Engineer: The target, a phage head-tail adaptor from Butyricicoccus, offers a helix with exposed aromatic and aliphatic side chains flanked by arginines. A binder has to cover greasy surface while accommodating the charges around it.

Here is the target: MRFVDLTLVSKPNTEGKLDADGYPIPDETSTEVYAEMGEVKRLEFYEALRAGTRLSCVFRVRVPDYAGQTIVELDNKRYKVERAYSKDGEWMELNCSELPTAKGGVTDAKS

And the starting design, a 74-residue helical minibinder: SMVRRQDIIELVDWFQRLEREHEERGIDEKEYGDYTFQKLIEIYMAYQRGEQREARRLYDEIERLLERLEAVLQ

Structure prediction before any mutation:
């Protein structure tokens, strides 16, 4: 069991503007929250590896800290929140899949 | 040399064999084994991202960890 500072990323509906150096002007907001990083069970990993399927990452955040964000970041890697649920009403469990670099909805606003 | 999914499967087979042998002999290397397991997760994730340099680095590290776990059996 490992505790981390997880970044929850909100992507407000914006235009995906660029700064003078060609980088996106942030159309995202983010907040760091205390999170428990869930352990991947051995059986889960072994089955995913042998089947060639994508392995999920699990993070647990406090329910009051979670506002429905669909993207989270840890160690400069972004993850898509595939499912979010709370069993006990105090912790929200986020089942995530790793996003490719460069593609994670940083571009234009699509909604 | 590229790391393939089969290469990672072979590392896992080796790790699983070592875990069984440690258990059969009553050897307690849980912390080292848990660290090795986390590295196996990391190499599969790097492989899935197509990060072959990172996967190669992890492969070499995991190989050394497994060699150390095996040496404890001697």
């Amino acid at each position: 069991m490992r505790f981390v500072d997880l970044t929850l990323v909100s992507k407000p509906n914006t235009e995906g503007k660029l700064d003078a150096d060609g980088y996106p002007i942030p159309d995202e907001t983010s907040t760091e929250v205390y999170a428990e990083m869930g352990e991947v069970k051995r059986l889960e990993f072994y089955e995913a590896l042998r089947a060639g399927t994508r392995l999920s990452c699990v993070f647990r955040v406090r329910v009051p800290d979670y506002a429905g964000q669909t993207i989270v970041e840890l160690d400069n890697k972004r993850y898509k929140v595939e499912r979010a649920y709370s069993k006990d009403g105090e912790w929200m469990e986020l089942n995530c899949s790793e996003l490719p670099t460069a593609k994670g909805g940083v571009t234009d606003a699509k909604s | 040399s590229m790391v393939r999914r089969q290469d990672i499967i072979e590392l896992v087979d080796w790790f699983q064999r070592l875990e069984r042998e440690h258990e059969e002999r009553g050897i307690d290397e849980k912390e080292y084994g848990d660290y090795t397991f986390q590295k196996l997760i990391e190499i599969y994730m790097a492989y899935q991202r197509g990060e072959q340099r990172e996967a190669r680095r992890l492969y070499d590290e995991i190989e050394r960890l497994l060699e150390r776990l095996e040496a404890v059996l001697q």

Analyst: Every structure and binding effect here is computed, not measured. The binder's first two helices cover target Phe45, Tyr46 and Leu49, with salt bridges to target Arg42, Arg50 and Glu98.

Engineer: What do F37D, I41F and Y47W do in the binder's second helix?

Analyst: The calculation disfavors them. Binder Phe37 lay against target Arg42, Phe45 and Tyr46, and binder Ile41 against Val40 and Phe45, while binder Tyr47 had no stable partner. The variant has no reliable placement, so lost hydrophobic cover is only a likely cause.

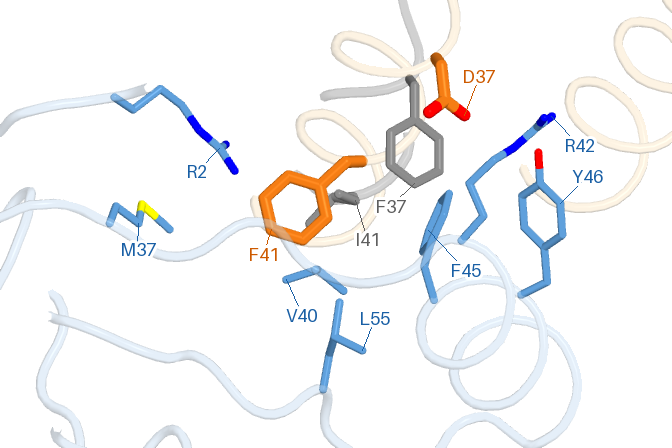
I41F and F37D near target Val40, Phe45 and Tyr46, with old side chains gray, new ones orange and target residues blue. In every panel, a dashed line is a polar contact in that particular model; the text counts only contacts that most of the models share.

Engineer: And M45R and R49H in that helix, with E51D in the following loop?

Analyst: These are favored, and carry forward as the best design so far. Binder Arg45 keeps methionine's contact with target Leu55 and adds a hydrogen bond to the Ser56 backbone. Binder His49 gives up a salt bridge to target Glu98, but removes a positive charge beside Lys77 and gains a backbone hydrogen bond with Thr101. Binder Asp51 only grazes Lys77. New bonds and reduced repulsion may both help.

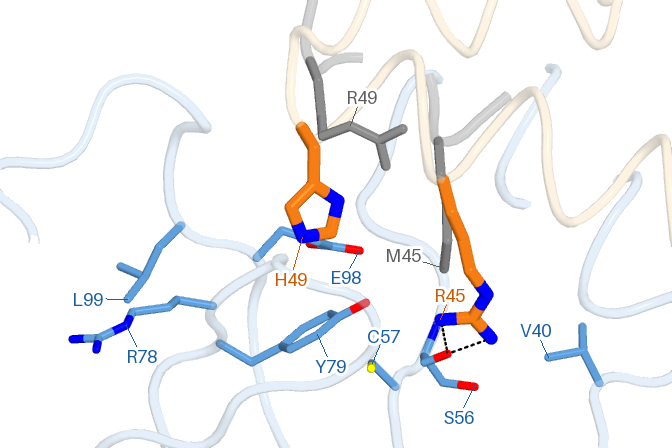
R49H and M45R near target Ser56, Tyr79 and Glu98.

Engineer: How about R5K in the first helix, with L40T and Q48K in the second?

Analyst: The calculation is indifferent, so they are not kept. Binder Lys5 loses arginine's hydrogen bonds to the target backbone at Leu49 and Arg50. Binder Thr40 still meets target Phe45, and binder Lys48 shifts a backbone bond from target Thr53 to Gly52. A new salt bridge from binder Arg45 to target Glu98 may compensate.

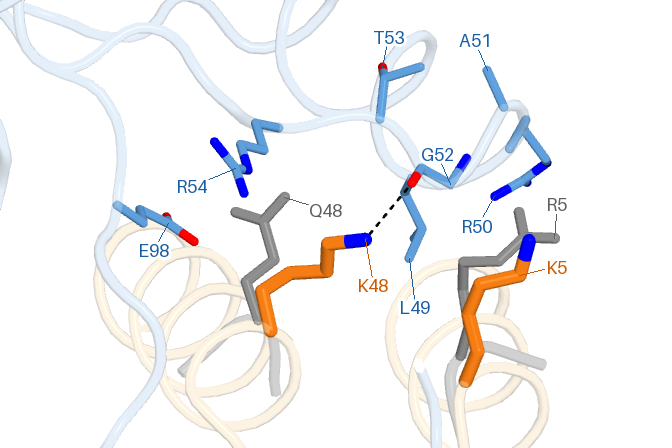
Q48K and R5K near target Leu49, Gly52 and Thr53.

Engineer: What about V12K in the first helix and Y44H in the second?

Analyst: That pair is disfavored. Binder Lys12 loses valine's contact with target Phe45 and brings charge onto a greasy patch. Binder His44 keeps much of tyrosine's packing but loses target Ala48, including its backbone hydrogen bond. Either could be responsible.

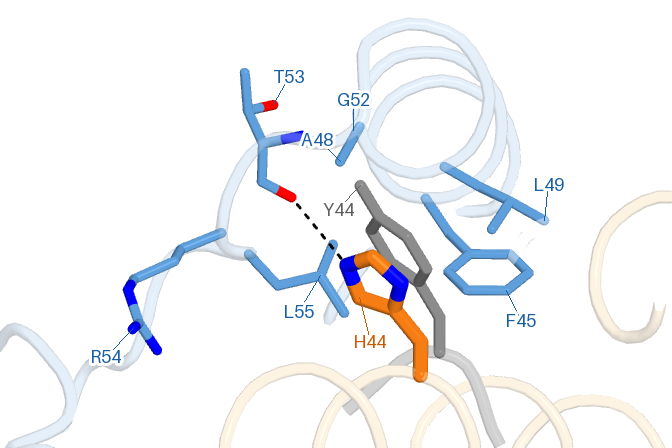
Y44H near target Phe45, Ala48 and Thr53.

Engineer: How do R5H, F15Y and D34Q fare?

Analyst: They come out about level with the best design so far. Binder His5 keeps the bond to target Leu49 but not Arg50. Binder Gln34 loses the salt bridge to target Arg42, while Tyr15, on the binder's first helix, gains a hydrogen bond to that arginine, perhaps an even trade.

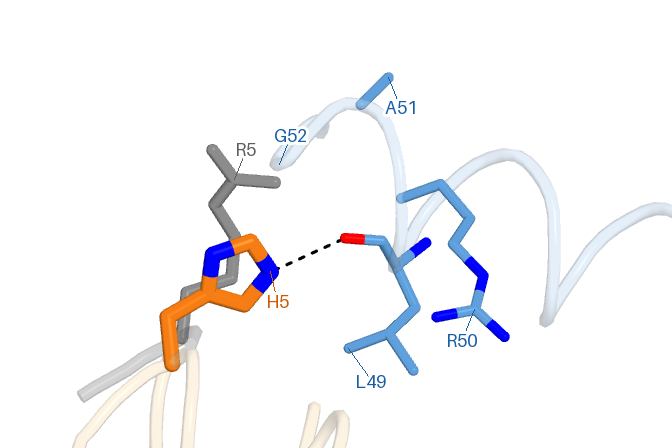
R5H near target Leu49, Arg50 and Gly52.

Engineer: Take F37G, I41W and Y44L, along the second helix.

Analyst: The calculation strongly disfavors them. The original residues all touched target Phe45, and no dependable binding mode emerges without them. Plausibly glycine strips away cover and loosens the helix, while tryptophan crowds the site and leucine cannot supply tyrosine's hydrogen bonds.

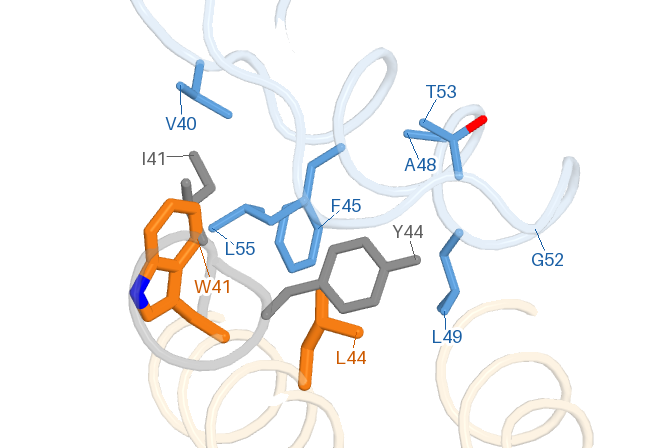
Y44L and I41W near target Val40, Phe45 and Leu55.

Engineer: What follows from E19V, L40T and Q48L?

Analyst: Predicted binding is essentially unchanged. Val19, on the binder's first helix, drops the salt bridge to target Arg42. Binder Leu48 loses the bond to target Thr53 but stays against Glu98, and binder Thr40 again touches target Phe45. The lost bonds seem dispensable, or are offset as binder Arg45 pairs with Glu98.

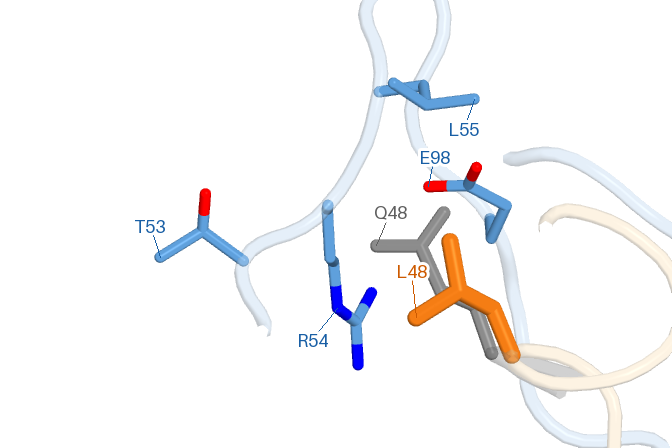
Q48L near target Thr53, Arg54 and Glu98.

Engineer: And E19D, I41Q and R45K?

Analyst: This design is disfavored. Binder Asp19 preserves the bridge to target Arg42, but polar Gln41 loses target Val40, and binder Lys45 loses the bond to target Ser56. Those losses are the likelier causes.

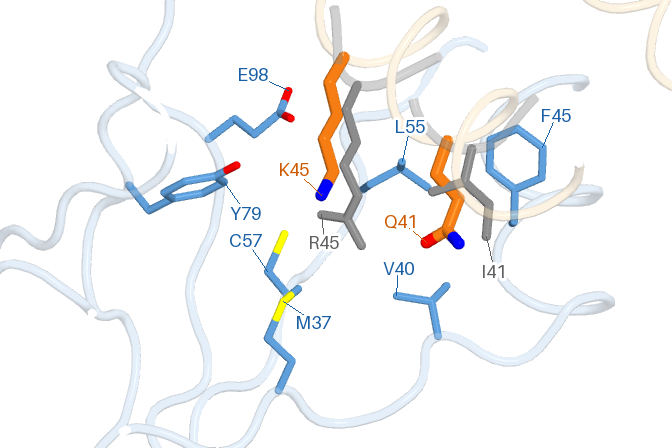
R45K and I41Q near target Val40, Phe45 and Leu55.

Engineer: What happens with V12P, E19R and F37K?

Analyst: They are heavily disfavored. Binder Val12 and Phe37 covered the target's aromatic rings, and binder Glu19 paired with target Arg42. The new arrangement is uncertain, but proline probably distorts the first helix, and the added positive charges could repel Arg42.

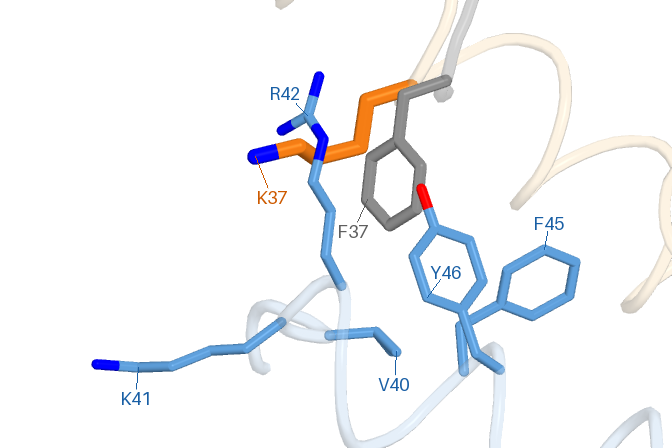
F37K, with the variant overlaid on the earlier design's pose, near target Arg42, Phe45 and Tyr46.

Engineer: Consider D34S, Y44D and R45V.

Analyst: The calculation disfavors these by a wide margin. Binder Ser34 loses the bridge to target Arg42, and binder Val45 the bond to target Ser56. Of tyrosine's partners, binder Asp44 retains only target Phe45, where burying a carboxylate is probably costly.

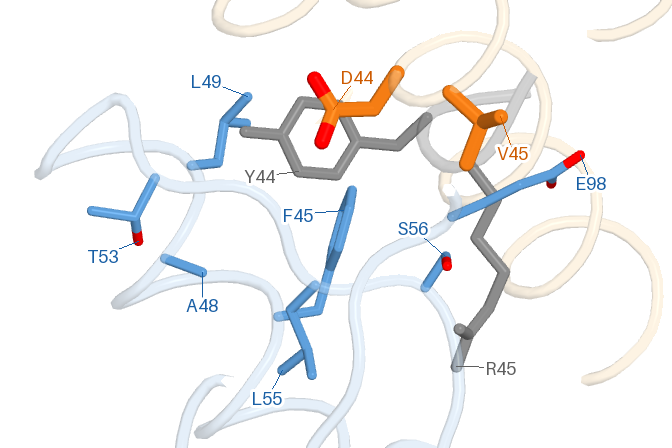
Y44D and R45V near target Phe45, Leu55 and Ser56.

Engineer: What about R5Y and R45V, with E54P in the third helix?

Analyst: The combination is disfavored. Binder Tyr5 still bonds to target Leu49 but not Arg50, and the short Val45 scarcely reaches target Leu55 and loses Ser56. Binder Glu54 only brushed target Lys77, so any harm from proline may come through the helix itself.

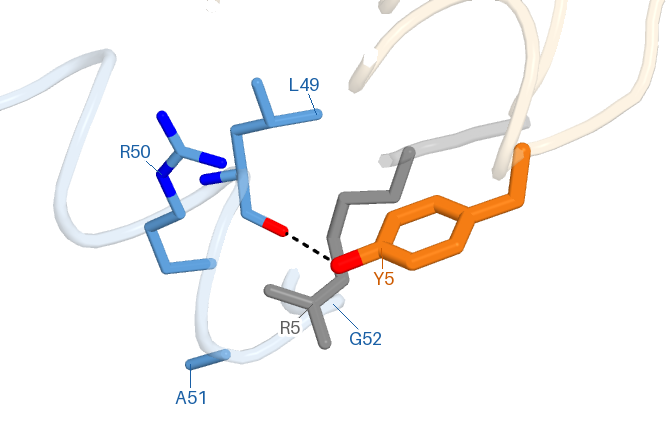
R5Y near target Leu49, Arg50 and Gly52.

Engineer: And R5K, D34L and Y44H together?

Analyst: They are strongly disfavored. The old residues bonded to the target's backbone and its Arg42, but the variant cannot be placed reliably, so contacts cannot explain the size of the drop. R5K appeared earlier without net cost, which casts suspicion on the other replacements.

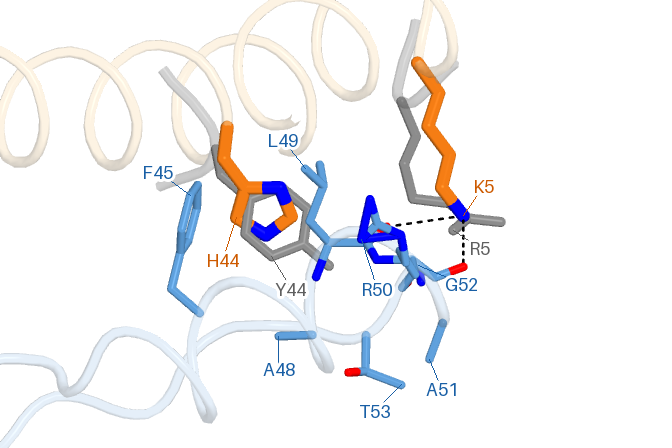
Y44H and R5K near target Phe45, Leu49 and Arg50.

Engineer: How do Y44L, R45H and H49I compare?

Analyst: The calculation sharply disfavors them. Binder Leu44 keeps target Phe45 and Leu49 but loses Leu55 and tyrosine's backbone bonds. Binder His45 leaves target Leu55 and Ser56 for Lys77 and Glu98, while binder Ile49 merely skims target Thr101. Uncovering Leu55 may be part of the cost.

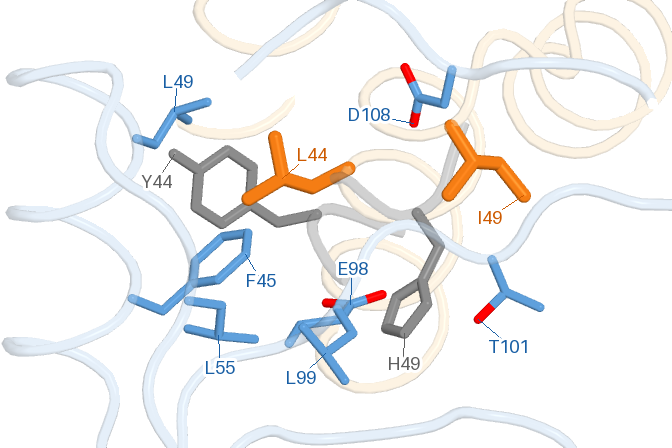
H49I and Y44L near target Phe45, Leu55 and Thr101.

Engineer: What do Y44T and Y47L give?

Analyst: A favored design, which becomes the best so far. Binder Thr44 touches target Phe45 and Leu55 without tyrosine's hydrogen bonds, and binder Leu47, like its predecessor, has no lasting contact. Binder Arg45 gains a salt bridge, and Gln48 a hydrogen bond, to target Glu98. Perhaps the helix settles differently, but small size alone is no explanation, given the designs with aspartate or leucine at 44. Neither replacement can take sole credit.

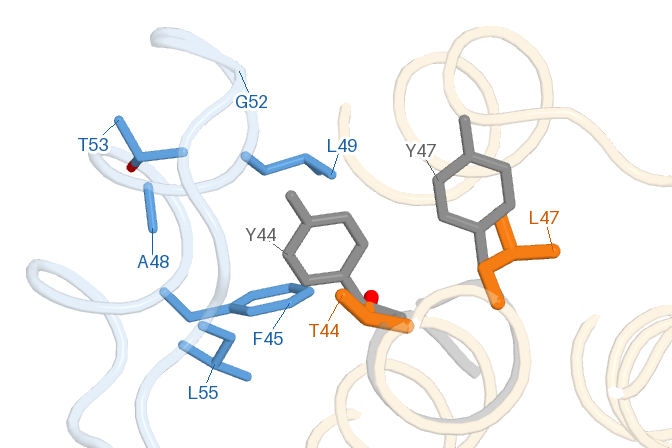
Y44T and Y47L near target Phe45, Leu49 and Leu55.

Engineer: From there, what about E19K and F37E?

Analyst: That pair is strongly disfavored. Binder Lys19 puts a like charge beside target Arg42, where there was a salt bridge. Binder Glu37 bonds to target Arg42 and Tyr46 but loses Phe45 and Lys41. The new polar bonds apparently cannot repay the combined repulsion and lost packing.

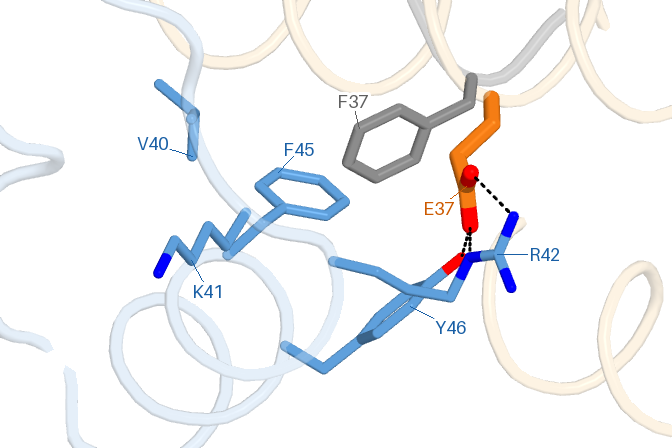
F37E near target Arg42, Phe45 and Tyr46.

Engineer: And G33R and Q48Y in the second helix, with E54D in the third?

Analyst: The calculation favors them, and they are kept. Binder Tyr48 lies against target Arg54 and Glu98, exchanging glutamine's hydrogen bonds to Leu55 and Glu98 for one to the Thr53 backbone. Binder Asp54 preserves a salt bridge to target Lys77. Binder Arg33, like glycine, hardly reaches target Arg42, but may steady the helix. The contacts do not clearly explain the gain.

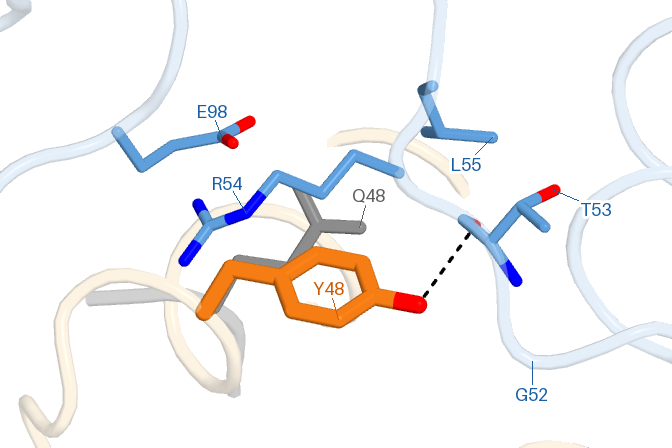
Q48Y near target Thr53, Arg54 and Glu98.

Engineer: Which design is best overall?

Analyst: The one carrying G33R, Y44T, M45R, Y47L, Q48Y, R49H, E51D and E54D. It is strongly favored over the start, and its interface is predicted with confidence.

Its sequence is: SMVRRQDIIELVDWFQRLEREHEERGIDEKEYRDYTFQKLIEITRALYHGDQRDARRLYDEIERLLERLEAVLQ

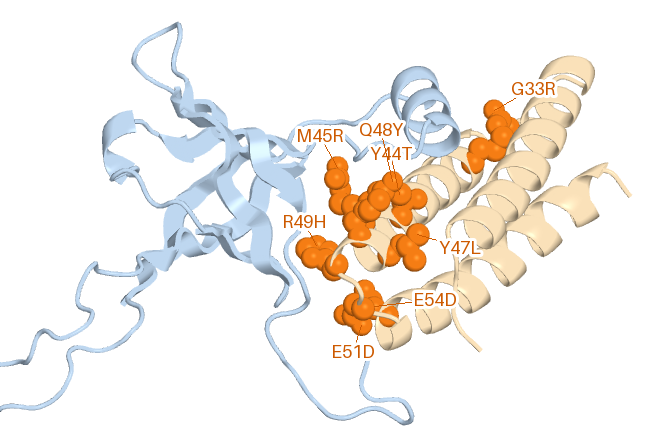
The final complex, with the target pale blue, the binder pale orange and side chains that differ from the start as orange spheres.

Engineer: So what does this target want from a binder?

Analyst: The predictions favor hydrophobic cover over target Val40, Phe45, Tyr46 and Leu49, centered on binder Val12, Phe37 and Ile41. Acidic residues suit the rim: binder Asp13 faces target Arg50, binder Glu19 and Asp34 face Arg42, and binder Asp51 and Asp54 face Lys77. A single bridge to Arg42 appears expendable.

Along the binder's second helix, they favor Thr44 together with Leu47, a long Arg45 reaching target Leu55, Ser56 and Glu98, Tyr48 against target Arg54, and His49 beside target Lys77 and Tyr79. Binder positions 5 and 40 look more tolerant.

They disfavor designs with charge at binder 12, 37 or 44, shorter replacements for Arg45, positive charge at 19, or helix-breaking residues. Since the replacements come in groups, each of these preferences remains an inference.